Editing a nanobody against a CBS domain-containing protein

The target is a CBS domain-containing protein, possibly just one domain of it.

Target sequence: MKVKEIMKQPFVTEKDLSLQEVAKIMSTKDIGSLIFTKNDEIKGIVTDSDLIKHFGSKAKMSQIMAKNVITIAPDENLDGALKLMKKKEIKRLPIIQDGKLVGIITMTDIMANAEELEEDFLLDN

The site combines an N-terminal stretch (K2 to E14), a loop carrying N39 and D40, and a strand-and-loop segment from Q97 to V102. The binder is a 113-residue nanobody, numbered sequentially rather than by an antibody scheme.

Starting design: DVQLVESGGGLVQPGGSLRLSCAASESDFSLNYMAWYRQGPGEQRELVAVITPRGTTVYADSVKGRFTISRDNAKNMVYLLMSNLRPEDTAVYYCNRPNGGPWGQGTQVTVSS

Predicted complex (target, then binder):
């Protein structure tokens, strides 16, 4: 199974938001990250962990965001994505095709699909 | 609670073409990633294509080069142009956000040899 098959819409902004604004968006949309983009190219990502680390900061997201974002291609296998997440100690991967953001995948999404496949296999057998 | 309506399916011979349409009623449609999925008899629903708000596309390997996803943000429409159809393309086709929900009724495409 390839990451493109289970990927979801990423949440993005082209504005350099304050961390308060980022936190509000992430809470309102119930999401764990917000991606900073220009013309569909990733410039950085802010996660729940980043907001916790910088609690009370007056910084803009561009000042604290991870700029060397670890990404994956849409044709990669779920196993490869999971190994990359564990190796890099990250819980989500933006999906990039030809320099453009086309989706996002989380460790939770991978585990849900792996667990469901294994469950279905056991029940059918 | 259907917000997405698929249409344009039908019966077609192998090698033929069809154009599917998806009408969305959401005012923020132009900000959404949109996708086509399909479900064949006894199969799981599978990805066919994704299109970003700015028109970048991703295709399943099985349809690459034969199918074209497109969108008209002014009309809140997503399209799937299917060319060189094969019997294995027979399925109910659905549009949605990538792995979103809920799903509509879909539109049946039948490719008979």

All structures and outcomes here are computed predictions, not measurements. Each step edits the incumbent, meaning the best binder so far.

1. If we introduce R54M and T56F in CDR2, we see tighter predicted binding. M54 gives up arginine's salt bridges to target E14 and D40 but stays against N39 and D40. Where threonine reached only target K100, F56 lies across Q97, D98, K100 and V102. That broader coverage plausibly outweighs the lost charge pairing, though this step cannot separate the edits. Both enter the incumbent.

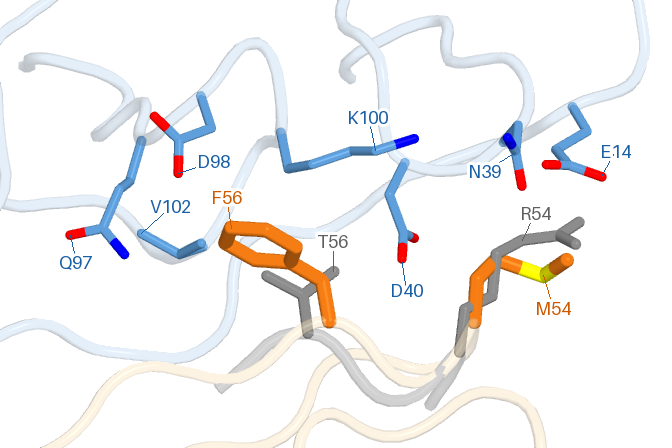
R54M and T56F near target E14, D40, K100 and V102, with old side chains gray, new ones orange and target residues blue. Throughout, dashed lines are the polar contacts of just the one model drawn; the text follows the consensus of the predictions, so the two can differ.

2. Here Y33H in CDR1 and P98Y in CDR3 are examined. Predicted binding is greatly diminished, and no reliable pose emerges. Y33 had rested on target Q9, P10, L101 and V102 and hydrogen-bonded to the L101 backbone, while P98 lay against K8. Histidine may be too short or the new tyrosine too bulky. Neither is kept.

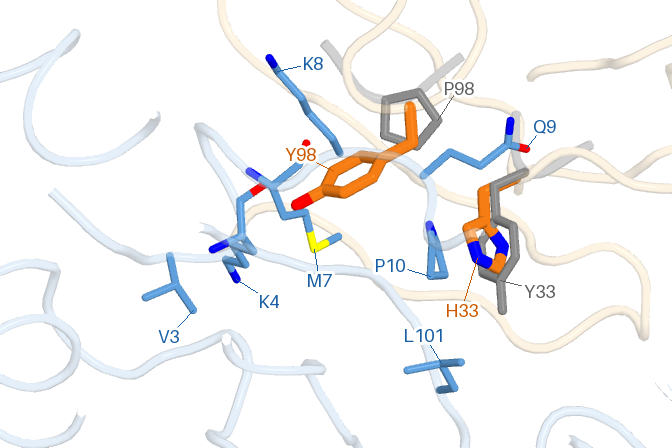
Y33H and P98Y overlaid on the earlier pose, near target K8, Q9 and L101.

3. Should Y33V and T52Y be adopted, the target is predicted to be held far more weakly. The model cannot place this binder with confidence. Valine lacks Y33's ring and hydroxyl, and a tyrosine may not fit where the small CDR2 residue T52 hydrogen-bonds to target D40 and touches V102. Both are dropped.

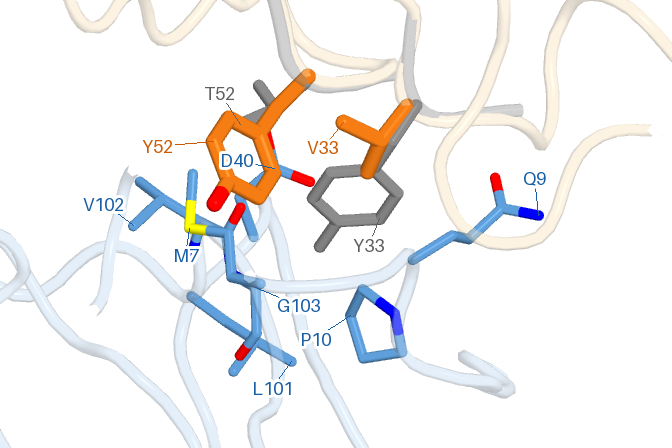
Y33V and T52Y overlaid on the earlier pose, near target P10, D40 and V102.

4. The T52P and R97Y substitutions sharply reduce predicted affinity, leaving the pose uncertain. Proline removes the hydroxyl available to target D40 and constrains the CDR2 backbone. Binder R97, in CDR3, only grazed target Q9, so lost contact there explains little, although a new ring could disturb the loop. The incumbent stands.

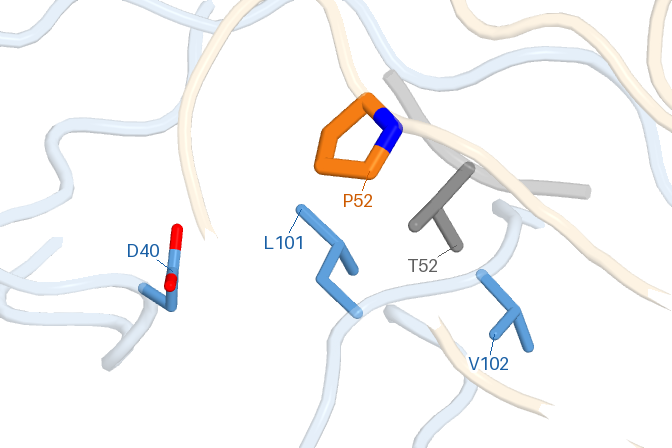
T52P beside target D40, L101 and V102.

5. Honestly, the N32K and F56W mutant looks like a big setback in the model. CDR1 position 32 skims target Q9 with either side chain. W56 keeps target K100 and reaches D40 but leaves Q97, D98 and V102, which suggests the larger ring sits poorly on phenylalanine's patch. We keep neither edit.

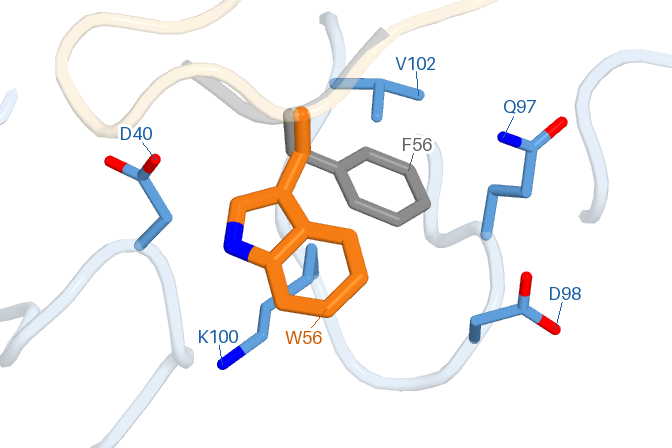
F56W among target D40, Q97, D98, K100 and V102.

6. If we introduce R97A, predicted binding holds about steady. Alanine, like arginine, hardly reaches target Q9, so the long charged side chain seems to contribute little. Binder L47 and N99 shed some contact with the target's N-terminal helix at no clear cost. With nothing gained, R97 stays.

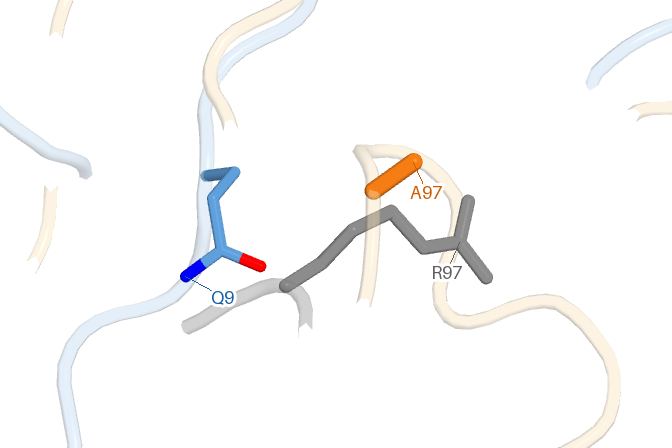
R97A next to target Q9.

7. Here V50W and T57L, both in CDR2, are examined. Modelled binding is strongly diminished. V50 simply sat against target M7, whereas W50 adds K8 and a hydrogen bond to the V102 backbone, and L57 gains a backbone bond to Q97. However, binder Y33 loses its packing on target L101, and binder N99 loses its bonds to the E5 and I6 backbone. Tryptophan may be wedging its neighbors out of place. Both edits are discarded.

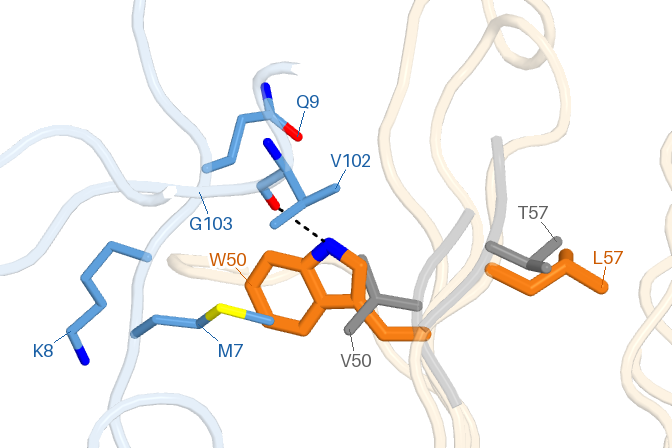
V50W and T57L, with target M7, K8, Q9 and V102.

8. Should N32Q and Y33V be adopted, the expected hold on the target is much weaker, with no trustworthy pose. N32 was only marginally in touch with target Q9, so losing Y33's packing and its bond to target L101 is the likelier cause. The incumbent is unchanged.

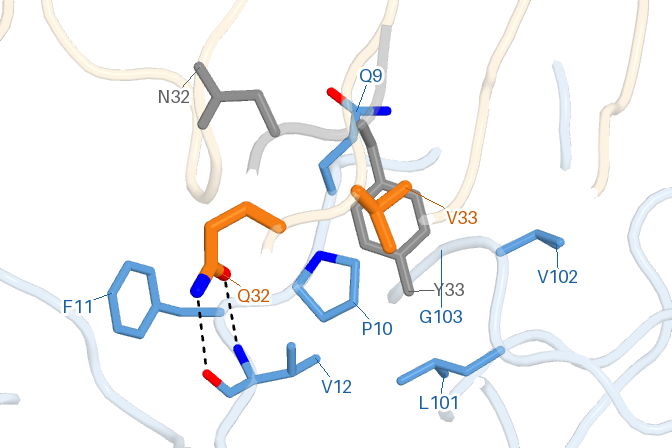
N32Q and Y33V near target Q9, P10, L101 and V102.

9. The Y33R substitution greatly reduces predicted affinity, and the model finds no convincing placement. This single edit shows that position 33 matters in itself. Arginine has length and can donate hydrogen bonds, but a flexible, charged chain is probably a poor substitute for a ring against target P10, L101 and V102. Y33 stays.

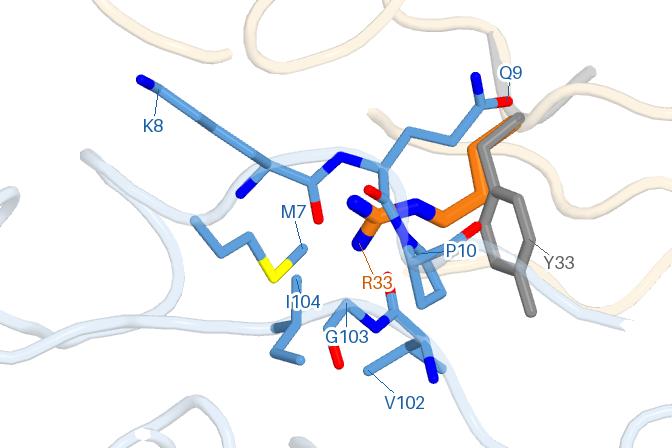
Y33R overlaid on the earlier pose, near target Q9, P10 and V102.

10. Honestly, the Y33R and P53L mutant looks far worse in the prediction, again without a dependable pose. P53 in CDR2 only brushed target D40. Since Y33R does this much damage alone, all we learn about leucine is that it offers no rescue. Neither is carried forward.

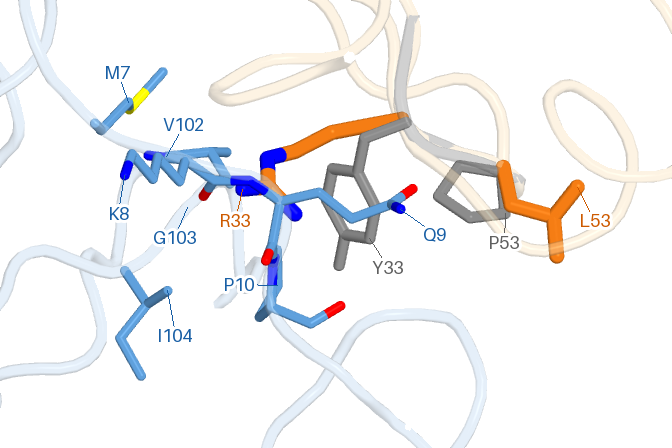
Y33R and P53L overlaid on the earlier pose, with target Q9, P10 and V102.

11. If we introduce N32R and Y59F, computed binding is essentially level. R32 remains at the fringe of target Q9. CDR2 position 59 bonds to target K4 through its own backbone, which phenylalanine does equally well without a hydroxyl. The incumbent stays, and tolerance of a positive charge at 32 points toward F56W as the problem in step 5.

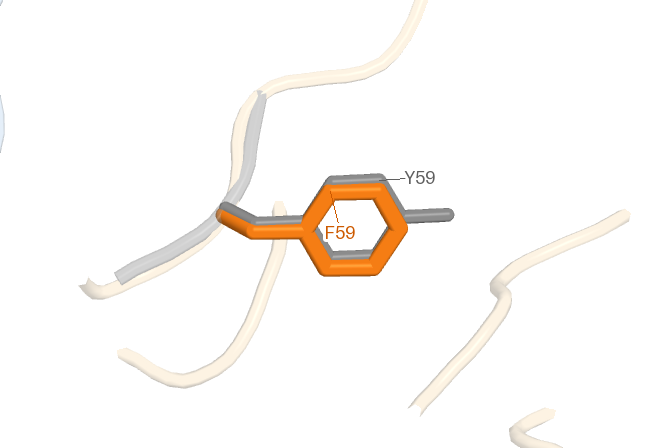
Y59F, with no target residue close enough to draw.

12. Here V50G and R97N are examined. Predicted binding is severely diminished, and the pose becomes unreliable. Glycine removes the side chain that met target M7, probably leaving a gap and loosening the strand. Binder position 97 tolerated alanine, so V50G is the stronger suspect, though asparagine is not cleared. Both are set aside.

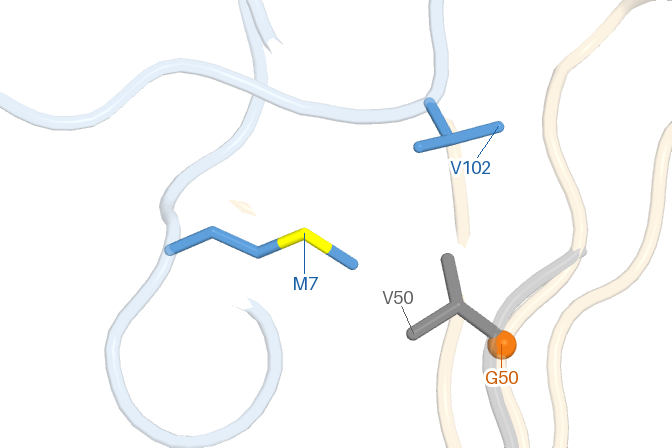
V50G overlaid on the earlier pose, beside target M7 and V102.

13. Should M54R be adopted, the target is predicted to be held more tightly. Arginine keeps methionine's packing on target N39 and D40 and the backbone bond to D40, and it restores the salt bridge to E14. A positive charge appears to suit this acidic corner. This becomes the incumbent, and since it differs from the start only by T56F, phenylalanine earns the credit for step 1.

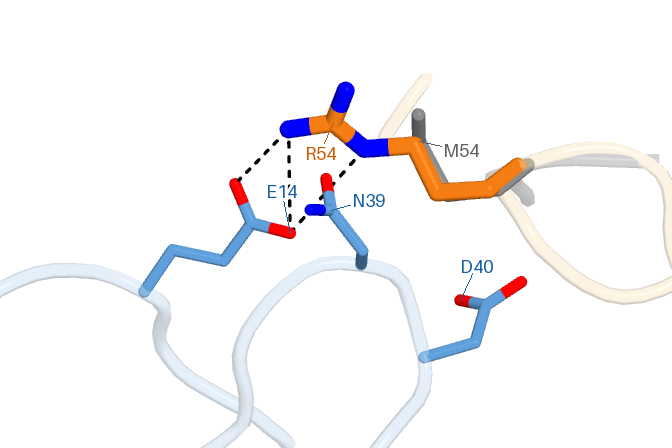
M54R beside target E14, N39 and D40.

14. The F56L and P98G substitutions reduce modelled affinity drastically, and no pose is well supported. Leucine lacks the flat face that F56 spread over target Q97, D98, K100 and V102. Glycine removes the proline ring that met target K8 and Q9 and may make CDR3 floppier. Either could be responsible, and neither is kept.

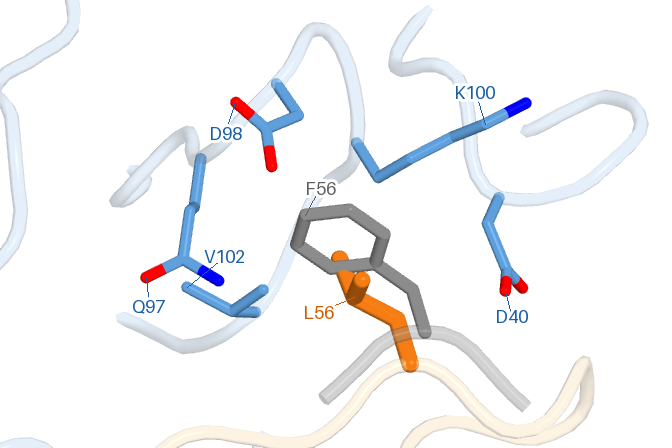
F56L near target Q97, D98, K100 and V102.

15. Honestly, the R54K and P98T mutant looks like an improvement in predicted binding. Lysine preserves arginine's contacts, including the salt bridge to target E14. T98 keeps target K8 and Q9, adds M7, and forms a backbone-to-backbone hydrogen bond with Q9, plausibly because threonine has the amide hydrogen that proline lacks. CDR1 also settles in, with L31, N32 and Y33 gaining target E14, Q9 and V12, respectively. The contacts point to P98T, but it is not tested alone. Both edits join the incumbent.

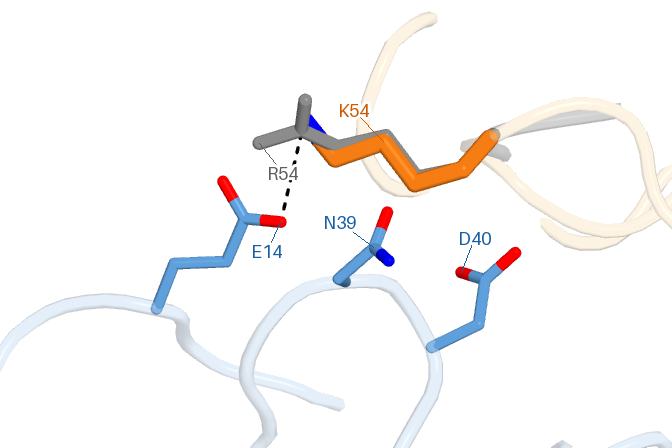
R54K beside target E14, N39 and D40.

16. If we introduce P53F and Y59W, we see much looser predicted binding. W59 retains the backbone bond to target K4, while F53 only grazes Q9 and V12 where proline grazed D40. The CDR1 packing gained in step 15 is lost, so the added bulk may shift that loop, though neither edit can be singled out. Both are dropped.

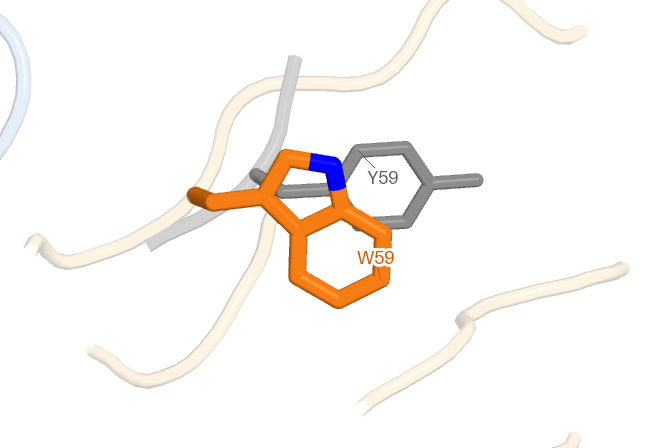
Y59W, with no target residue near enough to show.

17. Here Y59K is examined. Predicted binding is essentially unaffected. The backbone hydrogen bond to target K4 survives the swap from ring to charged chain, consistent with this side chain doing little at the interface. The incumbent keeps Y59.

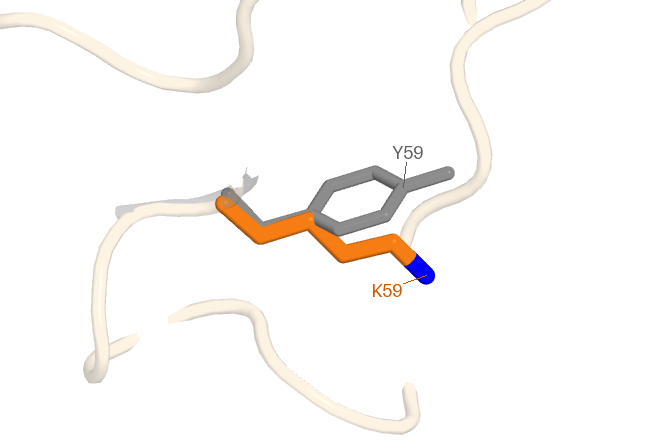
Y59K, with no target residue within drawing range.

The best design is the incumbent from step 15, carrying R54K, T56F and P98T. It is predicted to bind far better than the start, with a confidently modelled interface.

Final design: DVQLVESGGGLVQPGGSLRLSCAASESDFSLNYMAWYRQGPGEQRELVAVITPKGFTVYADSVKGRFTISRDNAKNMVYLLMSNLRPEDTAVYYCNRTNGGPWGQGTQVTVSS

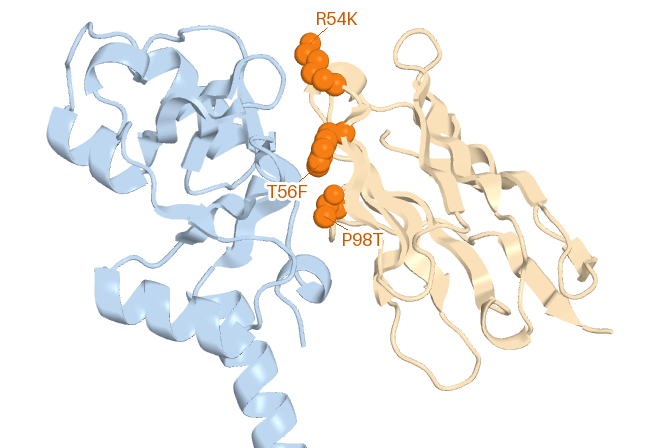
The whole final complex, with the target pale blue, the binder pale orange and side chains that differ from the start as orange spheres.

For this target, the predictions favor two aromatic anchors on the binder: tyrosine at 33, covering target Q9, P10, V12, L101 and V102, and phenylalanine at 56, covering Q97, D98, K100 and V102. They also favor lysine or arginine at binder 54 to pair with target E14, and probably threonine at binder 98, whose backbone can bond to Q9. Binder V50 against target M7 and T52 against D40 and V102 look best left alone, though both were changed only in pairs.

Binder positions 32, 59 and 97 tolerate some swaps without predicted gain. What the predictions argue against is replacing Y33 and, less certainly, putting larger rings at 50, 52, 53 or 56, or glycine at 50 or 98.